The target was a thioredoxin family protein from Domibacillus.

Target sequence: MKTVESILEYTAKPKSALYVYTSMCGTCQVAGKMLDVVEAMNTDVPLQRININYYEEIAHRFEIESVPCLLLFEQSVLKKKIYAFQSVPYIYEEIRSL

Its site comprised two helical stretches and an adjoining loop, with both nonpolar and polar side chains. The binder was an antibody Fv, numbered here sequentially along each chain.

Starting design: VH: DVQLQESGPSLVKPSQTLSLTCSVTGDSVARDIWSWIRKFPGNRLEYMGFVLTPDYTFYNPSLKSRISITRDTSKNQYYLDLNSVTTEDTATYYCANGLGVYWGQGTLVTVSA VL: DIVLTQSPATLSVTPGNSVSLSCRASQSVLNSVHWYQQKSHESPRLLIKYASTLLSGIPSRFSGSGSGTDFTLSINSVETEDFGMYFCQQAYNDLFTFGGGTKLEIK

Computed backbone of the complex, before any changes:
């Protein structure tokens, strides 16, 4: 995914997760590692990651207030916006139950 | 239907290793978080830990040097090993999935000389 | 460690009356509290997840509320099958600590 248009096209899938981070963000590194674990579980929900520094329109469109942030979509509809990742079991259940 | 069943010894001598197996049917052990919980005499529950992947486990810090939780996806089982037990480890041991929707029936383990 | 303090330790109630059980966390856990029922010689049964979401198959007389540090399980019109132990559990971090429990008994 290289453009805002391709990101929006991605969110139009039946179910999708979008992880939003920035470079030089310690909490984003921790959250990213948690998502690495969740991806290894091979859920039916695709996960993509974007560095928000290159996609300011995405931050505005979805009203992203801070990073790390996980966005969960169903057919272009933002269903949930997660800032507090809590635990790996929490994130795993949120993604697989979408 | 997901079902969990604990198996292992009901009596263990002090200083030995307590080893329990949880057999899972109706779901793959690779697809969830799998936990061990124990209930002491007096109705106190203690969360012992979980396994998610071979590289991601969590252990209660109070048990950290003594506990190991592993899984075997080919047998659809996961395991508890608790080393160097004392009489204070006497409890009913439960296996459960990460959300606690599915529980085994529990197995009483007595640690006694 | 996040400590969950349940009160009262024992609650005596006549069937038909309503009750509320308290669970207080030593720090904010957002809405990440679950409630379990455990009857004698049975495994725990999940009633409420994430403070207020009732599990499928649990009677509607059970409800949960709260966020942050103060959580309540309510039982409207207690029935005889409701007697037993009730535990809260936090799921805010990987150490899924349980409260000490409340025993619900017949008055």
């Amino acid at each position: 995914m290289k453009t805002v248009e391709s990101i929006l096209e991605y969110t139009a899938k039946p179910k999708s997760a979008l992880y939003v981070y920035t470079s030089m963000c310690g909490t984003c590194q921790v959250a990213g590692k948690m998502l690495d674990v969740v991806e290894a579980m091979n859920t039916d929900v695709p996960l993509q990651r974007i560095n928000i520094n290159y996609y300011e329109e995405i931050a505005h469109r979805f009203e992203i207030e801070s990073v790390p942030c996980l966005l969960l979509f169903e057919q272009s509809v933002l269903k949930k916006k997660i800032y507090a990742f809590q635990s790996v079991p929490y994130i795993y259940e949120e993604i697989r139950s979408l | 239907d997901v079902q969990l069943q604990e198996s292992g010894p009901s009596l263990v001598k002090p200083s030995q290793t307590l080893s329990l197996t949880c057999s899972v049917t109706g779901d793959s052990v690779a697809r969830d978080i799998w936990s061990w919980i124990r209930k002491f005499p007096g109705n106190r529950l203690e969360y012992m830990g979980f396994v998610l992947t071979p590289d991601y486990t969590f252990y209660n810090p109070s048990l950290k040097s003594r506990i190991s939780i592993t899984r075997d996806t080919s047998k659809n089982q996961y395991y508890l090993d608790l080393n160097s037990v004392t009489t204070e480890d006497t409890a009913t041991y439960y296996c459960a999935n990460g959300l606690g929707v599915y529980w085994g029936q529990g197995t009483l383990v007595t640690v006694s000389a | 460690d996040i400590v969950l303090t349940q009160s009262p330790a024992t609650l005596s109630v006549t069937p038909g009356n309503s009750v509320s059980l308290s669970c207080r966390a030593s720090q904010s856990v957002l809405n990440s509290v679950h409630w379990y029922q455990q009857k004698s010689h049975e495994s725990p049964r999940l009633l409420i997840k994430y403070a207020s979401t009732l599990l499928s198959g649990i009677p509607s007389r059970f409800s949960g509320s709260g966020s942050g540090t103060d959580f309540t399980l309510s039982i409207n019109s207690v029935e005889t099958e409701d007697f037993g132990m009730y535990f809260c559990q936090q799921a805010y971090n990987d150490l899924f600590t349980f409260g000490g429990g409340t025993k619900l008994e017949i008055k």

All structures and outcomes below were predicted by computation, and none was measured in an assay. In each round, a script chose substitutions, and the variant was compared with the incumbent, the best design so far.

## Round 1

The first variant combined heavy-chain T53S and T57P with light-chain L30G and F96M. The starting design had no reliable placement on the target, so the original residues had no assignable contacts. The variant ranked lower. It could not be placed either, leaving the cause unknown.

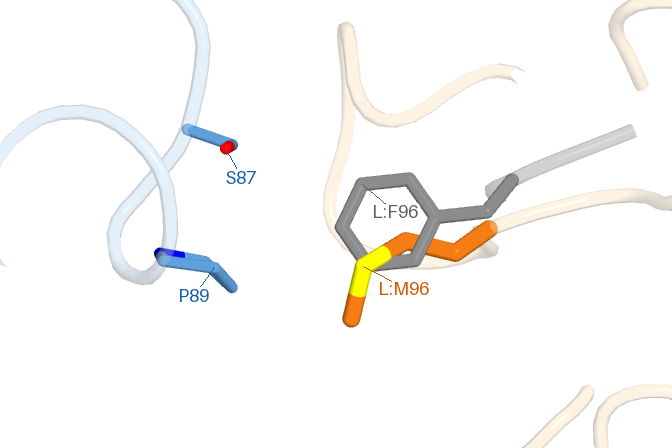
Light-chain F96M is shown near target Ser87 and Pro89, with the old side chain gray, the new one orange and target residues blue. Each close-up shows one of several predicted models, with close polar atoms joined by dashes; some don't hold up in repeat predictions, and the text doesn't count them.

## Round 2

Heavy-chain R31N and F50L were tried with light-chain Y92W and F96L, again without known contacts. This combination ranked below the starting design and gave no dependable pose to interpret.

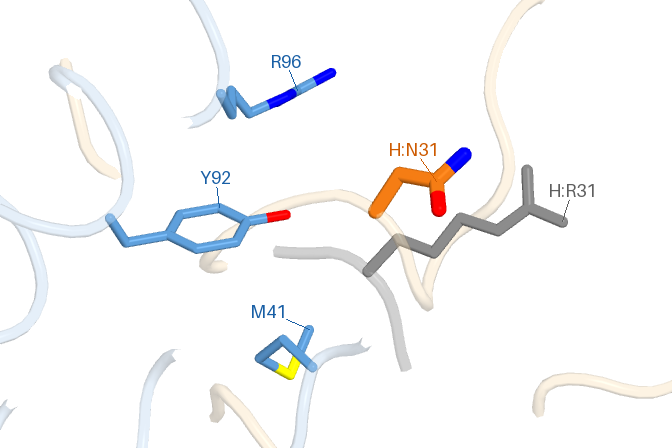
Heavy-chain R31N is shown with target Met41, Tyr92 and Arg96.

## Round 3

Heavy-chain I33R replaced a branched hydrocarbon in CDR-H1 with a long, positively charged side chain. The design ranked lower. Its position remained uncertain, so no particular contact could be blamed.

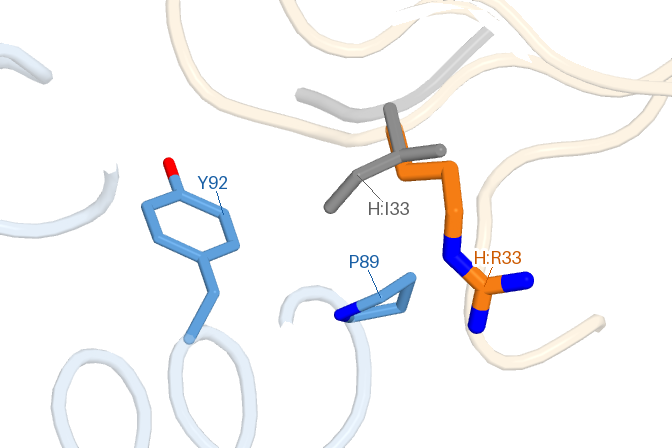
Heavy-chain I33R is shown with target Pro89 and Tyr92.

## Round 4

Light-chain A91G removed a methyl group from CDR-L3, whose contacts were still unknown. The variant ranked higher and became the incumbent. The antibody now had a credible pose, in which the glycine only grazed target Ser87. With so little direct contact, the benefit may have come from extra room or backbone freedom that let the loop settle against the target.

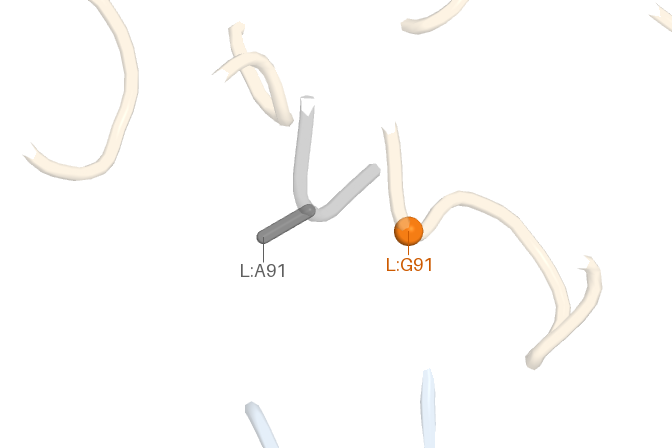
Light-chain A91G is shown, with no target residue near enough to draw.

## Round 5

Heavy-chain D32N neutralized a CDR-H1 aspartate that formed a salt bridge with target Arg96. The result ranked lower, and its pose became uncertain. Asparagine has a similar shape but no charge, which suggests that the ion pair helped hold this particular incumbent in place.

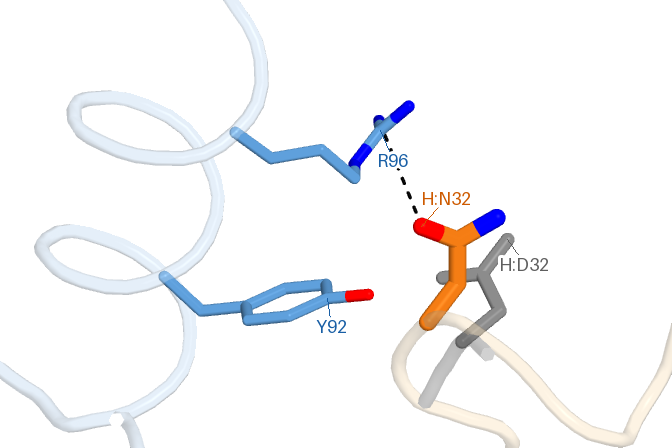
Heavy-chain D32N is shown with target Tyr92 and Arg96.

## Round 6

Heavy-chain R31K, D32S and D55F accompanied light-chain F96E. Heavy-chain Arg31 had hydrogen-bonded through its backbone to target Tyr92 and Arg96, heavy-chain Asp32 had made the salt bridge, and heavy-chain Asp55 had lacked a lasting contact. Light-chain Phe96 had rested on target Pro89.

The variant ranked far lower and could not be placed reliably. Losing the salt bridge and putting a carboxylate beside a nonpolar proline ring were both plausible, but inseparable, causes.

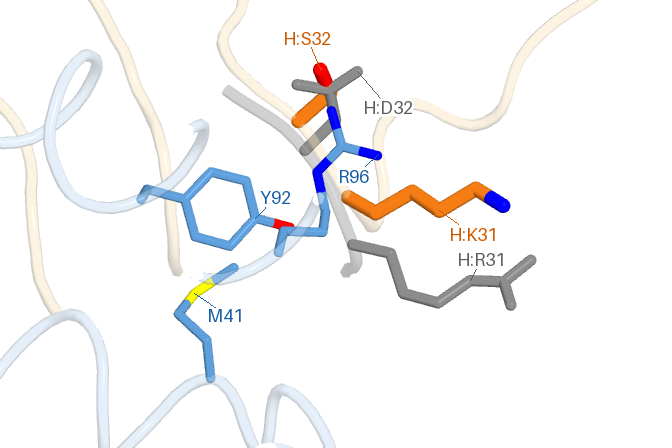
Heavy-chain R31K and D32S are shown with target Met41, Tyr92 and Arg96.

## Round 7

Heavy-chain Y56M replaced a CDR-H2 ring lying against target Val37 and Val88. With it came light-chain N31L, Y92T and D94Q, whose original residues had respectively hydrogen-bonded to target Gln86, packed against it, and hydrogen-bonded to the backbone of target Val88.

This design ranked far below the incumbent, with no trustworthy pose. Disturbing polar and nonpolar contacts on both chains at once probably removed too much support.

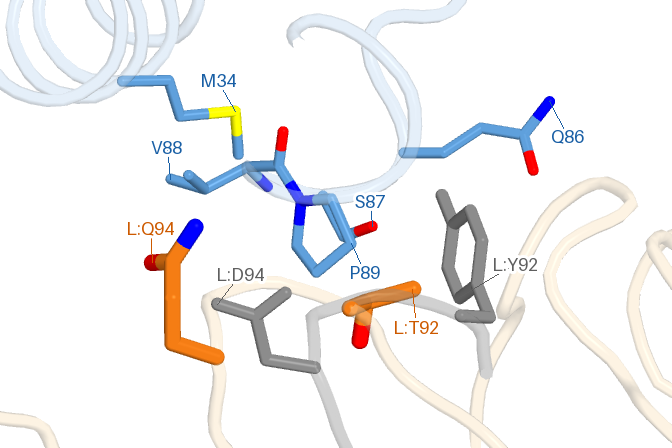
Light-chain D94Q and Y92T are shown with target Met34, Gln86, Ser87, Val88 and Pro89.

## Round 8

Heavy-chain D32N, L52S and T53S were combined with light-chain Y92N. The aspartate had paired with target Arg96, the two CDR-H2 residues had touched target Met41, and the light-chain tyrosine had leaned on target Gln86. The variant ranked higher, and all four substitutions were kept.

Heavy-chain Asn32 now packed against and hydrogen-bonded to target Tyr92, both serines still met Met41, and light-chain Asn92 only brushed Gln86. Heavy-chain Ile33, Pro54 and Leu99 gained contacts with target Met41, Ala40 and Glu93, respectively. Heavy-chain Arg31 lost its backbone hydrogen bonds, and heavy-chain Tyr56 left target Val88.

The smaller side chains may have let the heavy chain reseat. Because D32N alone had ranked lower, its value appeared to depend on the accompanying changes.

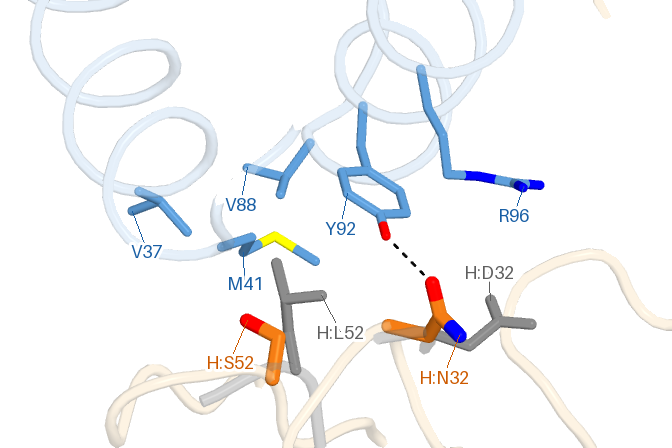
Heavy-chain D32N and L52S are shown with target Val37, Met41, Val88, Tyr92 and Arg96.

## Round 9

Heavy-chain R31N, L99V and G100L came with light-chain S32A. In CDR-H3, heavy-chain Leu99 had touched target Glu93, while light-chain Ser32 had hydrogen-bonded to target Gln86. The other two positions had no stable contacts. Ranking far higher, this variant became the incumbent.

Heavy-chain Val99 reached target Pro89 as well as Glu93, and the backbone of heavy-chain Asn31 bonded to target Tyr92 as heavy-chain Asn32 lost its hold there. Light-chain Ala32 scarcely reached target Gln86, but light-chain Asn31 hydrogen-bonded to it. Heavy-chain Phe50 added target Val88, while heavy-chain Leu100 found no steady partner. Fuller nonpolar packing around target Val88 and Pro89 may explain the gain, although no single substitution could be credited.

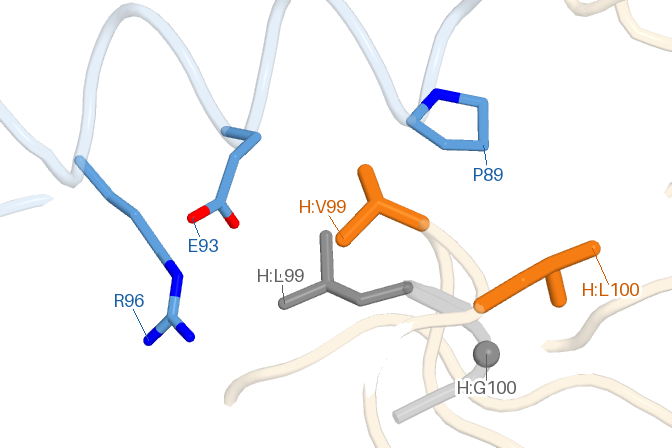
Heavy-chain L99V and G100L are shown with target Pro89, Glu93 and Arg96.

## Round 10

Light-chain N92Y restored the original tyrosine where asparagine had skimmed target Gln86. The ranking was about the same, and the incumbent stayed. The ring only brushed target Gln86 and Ser87, suggesting that its bulk added little. The backbone hydrogen bond to target Tyr92 moved from heavy-chain Asn31 to Asn32.

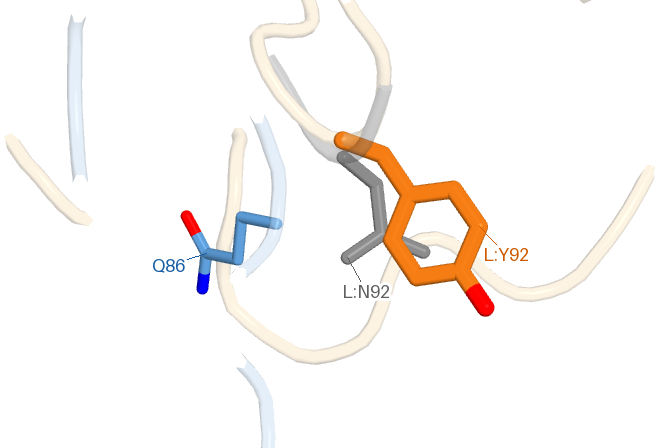
Light-chain N92Y is shown with target Gln86.

## Round 11

Light-chain Y50F removed the hydroxyl from a CDR-L2 ring resting on target Tyr90. The variant ranked about level and was not adopted. Phenylalanine kept that contact, so the ring probably mattered more than the hydroxyl. Heavy-chain Asn31 lost its bond to target Tyr92, and heavy-chain Ser53 its contact with target Met41, at no evident cost.

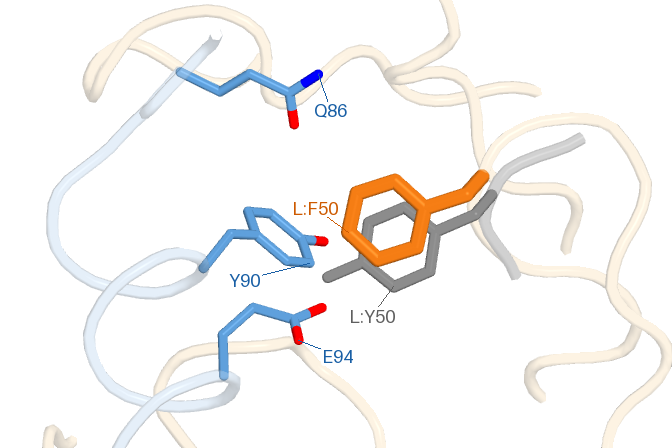
Light-chain Y50F is shown with target Gln86, Tyr90 and Glu94.

## Round 12

Heavy-chain N32L, P54Y and Y56F joined light-chain Y50W. Heavy-chain Asn32 had only glancing contacts, whereas heavy-chain Pro54 and Tyr56 had packed against target Ala40 and Val37, and light-chain Tyr50 against target Tyr90. The design ranked far lower and lost its defined pose. The larger rings may have crowded the helices, but that explanation remained untested.

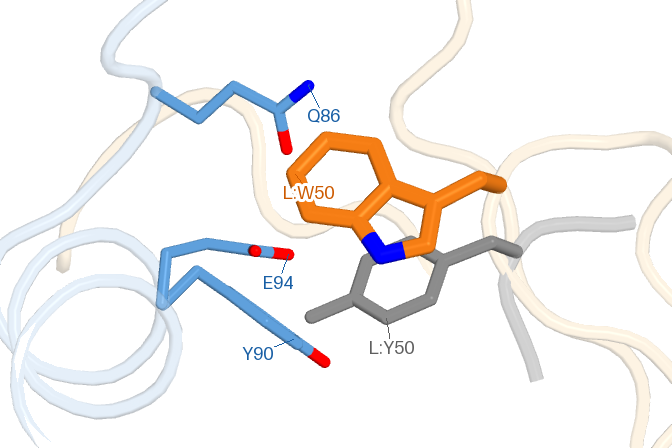
Light-chain Y50W is shown with target Gln86, Tyr90 and Glu94.

## Round 13

Light-chain N31K replaced the CDR-L1 amide that hydrogen-bonded to target Gln86. The ranking hardly moved, and asparagine was retained. Lysine made no persistent contact, so the bond appeared dispensable, perhaps because water could satisfy the glutamine instead.

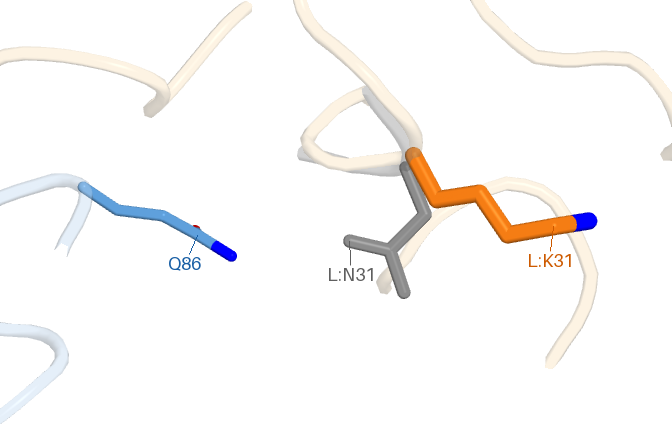
Light-chain N31K is shown with target Gln86.

## Round 14

Heavy-chain N32Q and F50L were paired with light-chain A32V and D94E. Heavy-chain Phe50 had covered target Val88 and Pro89. Light-chain Asp94 had packed against target Ser87 and Val88 and bonded to the latter's backbone. The other two residues had made only marginal contacts.

The variant ranked far lower. The new glutamate preserved the aspartate's contacts, the glutamine stayed peripheral, and the valine packed against target Gln86. The leucine kept target Pro89 but lost Val88, which heavy-chain Tyr56 picked up. Heavy-chain Ser53 left target Met41, and light-chain Asn31 lost its hydrogen bond. Removing the aromatic ring may have contributed, but these modest shifts did not fully explain the drop.

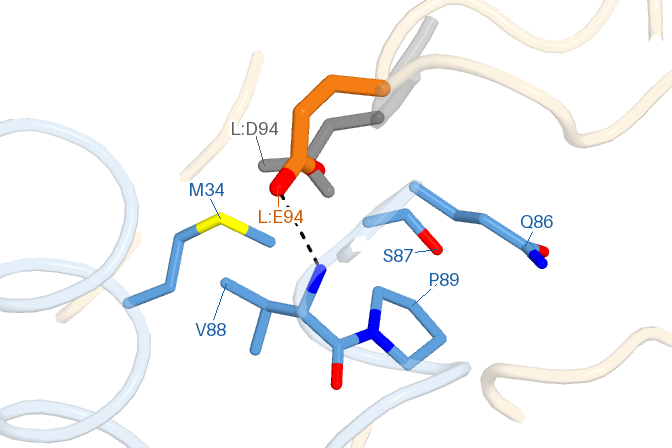
Light-chain D94E is shown with target Met34, Gln86, Ser87, Val88 and Pro89.

## Round 15

Light-chain L30S put a small polar residue where a CDR-L1 leucine had grazed target Ala84. It ranked higher and was carried forward.

Serine touched Ala84 just as lightly. Elsewhere, heavy-chain Asn32 regained its packing and hydrogen bond with target Tyr92, and light-chain Ala32 settled against target Gln86. Heavy-chain Asn31 and Ser53 lost their respective contacts with target Tyr92 and Met41. The benefit was probably indirect, with less bulk at the rim allowing a small adjustment of the interface.

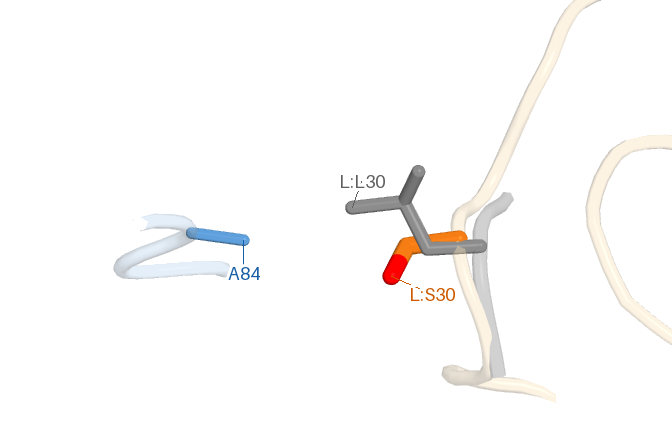
Light-chain L30S is shown with target Ala84.

## Round 16

Heavy-chain N32W, I33F and P54Y were tried with light-chain G91D. Heavy-chain Asn32 had engaged target Tyr92, and heavy-chain Pro54 had met target Ala40. Heavy-chain Ile33 had nestled among target Met41, Val88, Pro89 and Tyr92, while light-chain Gly91 had skirted target Gln86 and Ser87.

The variant ranked far lower, with no convincing placement. Every substitution added bulk, making crowding a likely cause.

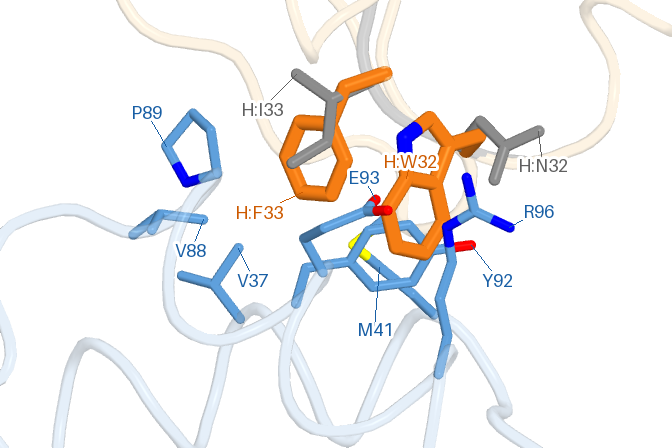
Heavy-chain N32W and I33F are laid onto the earlier design's pose, with target residues including Met41, Val88, Pro89 and Tyr92.

## Round 17

Heavy-chain F50M exchanged the CDR-H2 ring over target Val88 and Pro89 for a flexible thioether. The design ranked lower and was set aside. Like leucine in round 14, methionine kept Pro89 but lost Val88, although heavy-chain Asn31 recovered its backbone bond to target Tyr92. This isolated change suggested that a broad, rigid ring was better suited to spanning both residues.

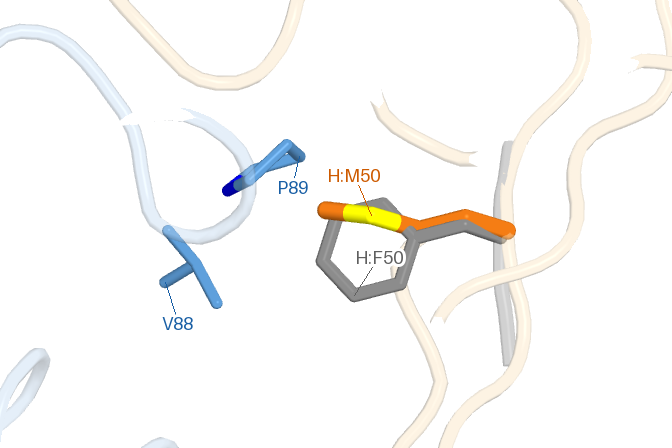
Heavy-chain F50M is shown with target Val88 and Pro89.

## The final design and the target's preferences

The round 15 design was the best overall, ranking far higher than the start with a confidently predicted interface. It carried heavy-chain R31N, D32N, L52S, T53S, L99V and G100L, and light-chain L30S, S32A, A91G and Y92N.

Final design: VH: DVQLQESGPSLVKPSQTLSLTCSVTGDSVANNIWSWIRKFPGNRLEYMGFVSSPDYTFYNPSLKSRISITRDTSKNQYYLDLNSVTTEDTATYYCANGVLVYWGQGTLVTVSA VL: DIVLTQSPATLSVTPGNSVSLSCRASQSVSNAVHWYQQKSHESPRLLIKYASTLLSGIPSRFSGSGSGTDFTLSINSVETEDFGMYFCQQGNNDLFTFGGGTKLEIK

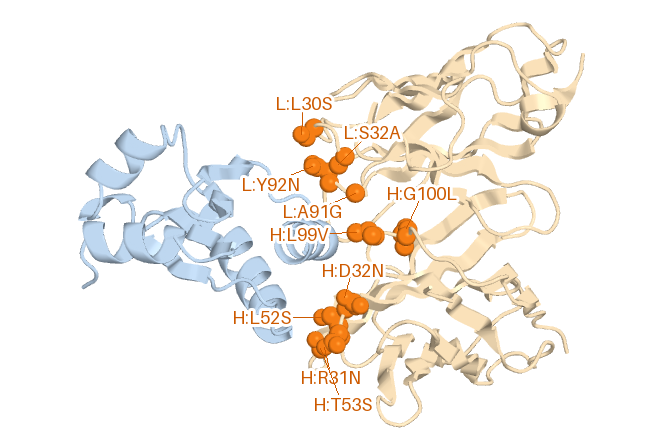
The final complex is shown with the target pale blue, the binder pale orange and side chains that differ from the start as orange spheres.

The predictions favored a nonpolar cluster around target Val88 and Pro89, built from branched heavy-chain Ile33 and Val99 and the rings of heavy-chain Phe50 and light-chain Phe96. Beside it, compact heavy-chain Ser52 and Pro54 met target Met41 and Ala40, while aromatic heavy-chain Tyr56 and light-chain Tyr50 covered target Val37 and Tyr90.

The favored polar contacts joined the amide of heavy-chain Asn32 to target Tyr92, light-chain Asp94 to the backbone of target Val88, and the backbone of light-chain Asn93 to that of target Gln86. Small residues were preferred at light-chain positions 30 and 91, while light-chain positions 31, 50 and 92 each tolerated a single substitution. The predictions disfavored aliphatic replacements for heavy-chain Phe50, arginine at heavy-chain position 33, and combinations that put large rings at heavy-chain positions 32, 33 and 54 or negative charge at light-chain positions 91 or 96.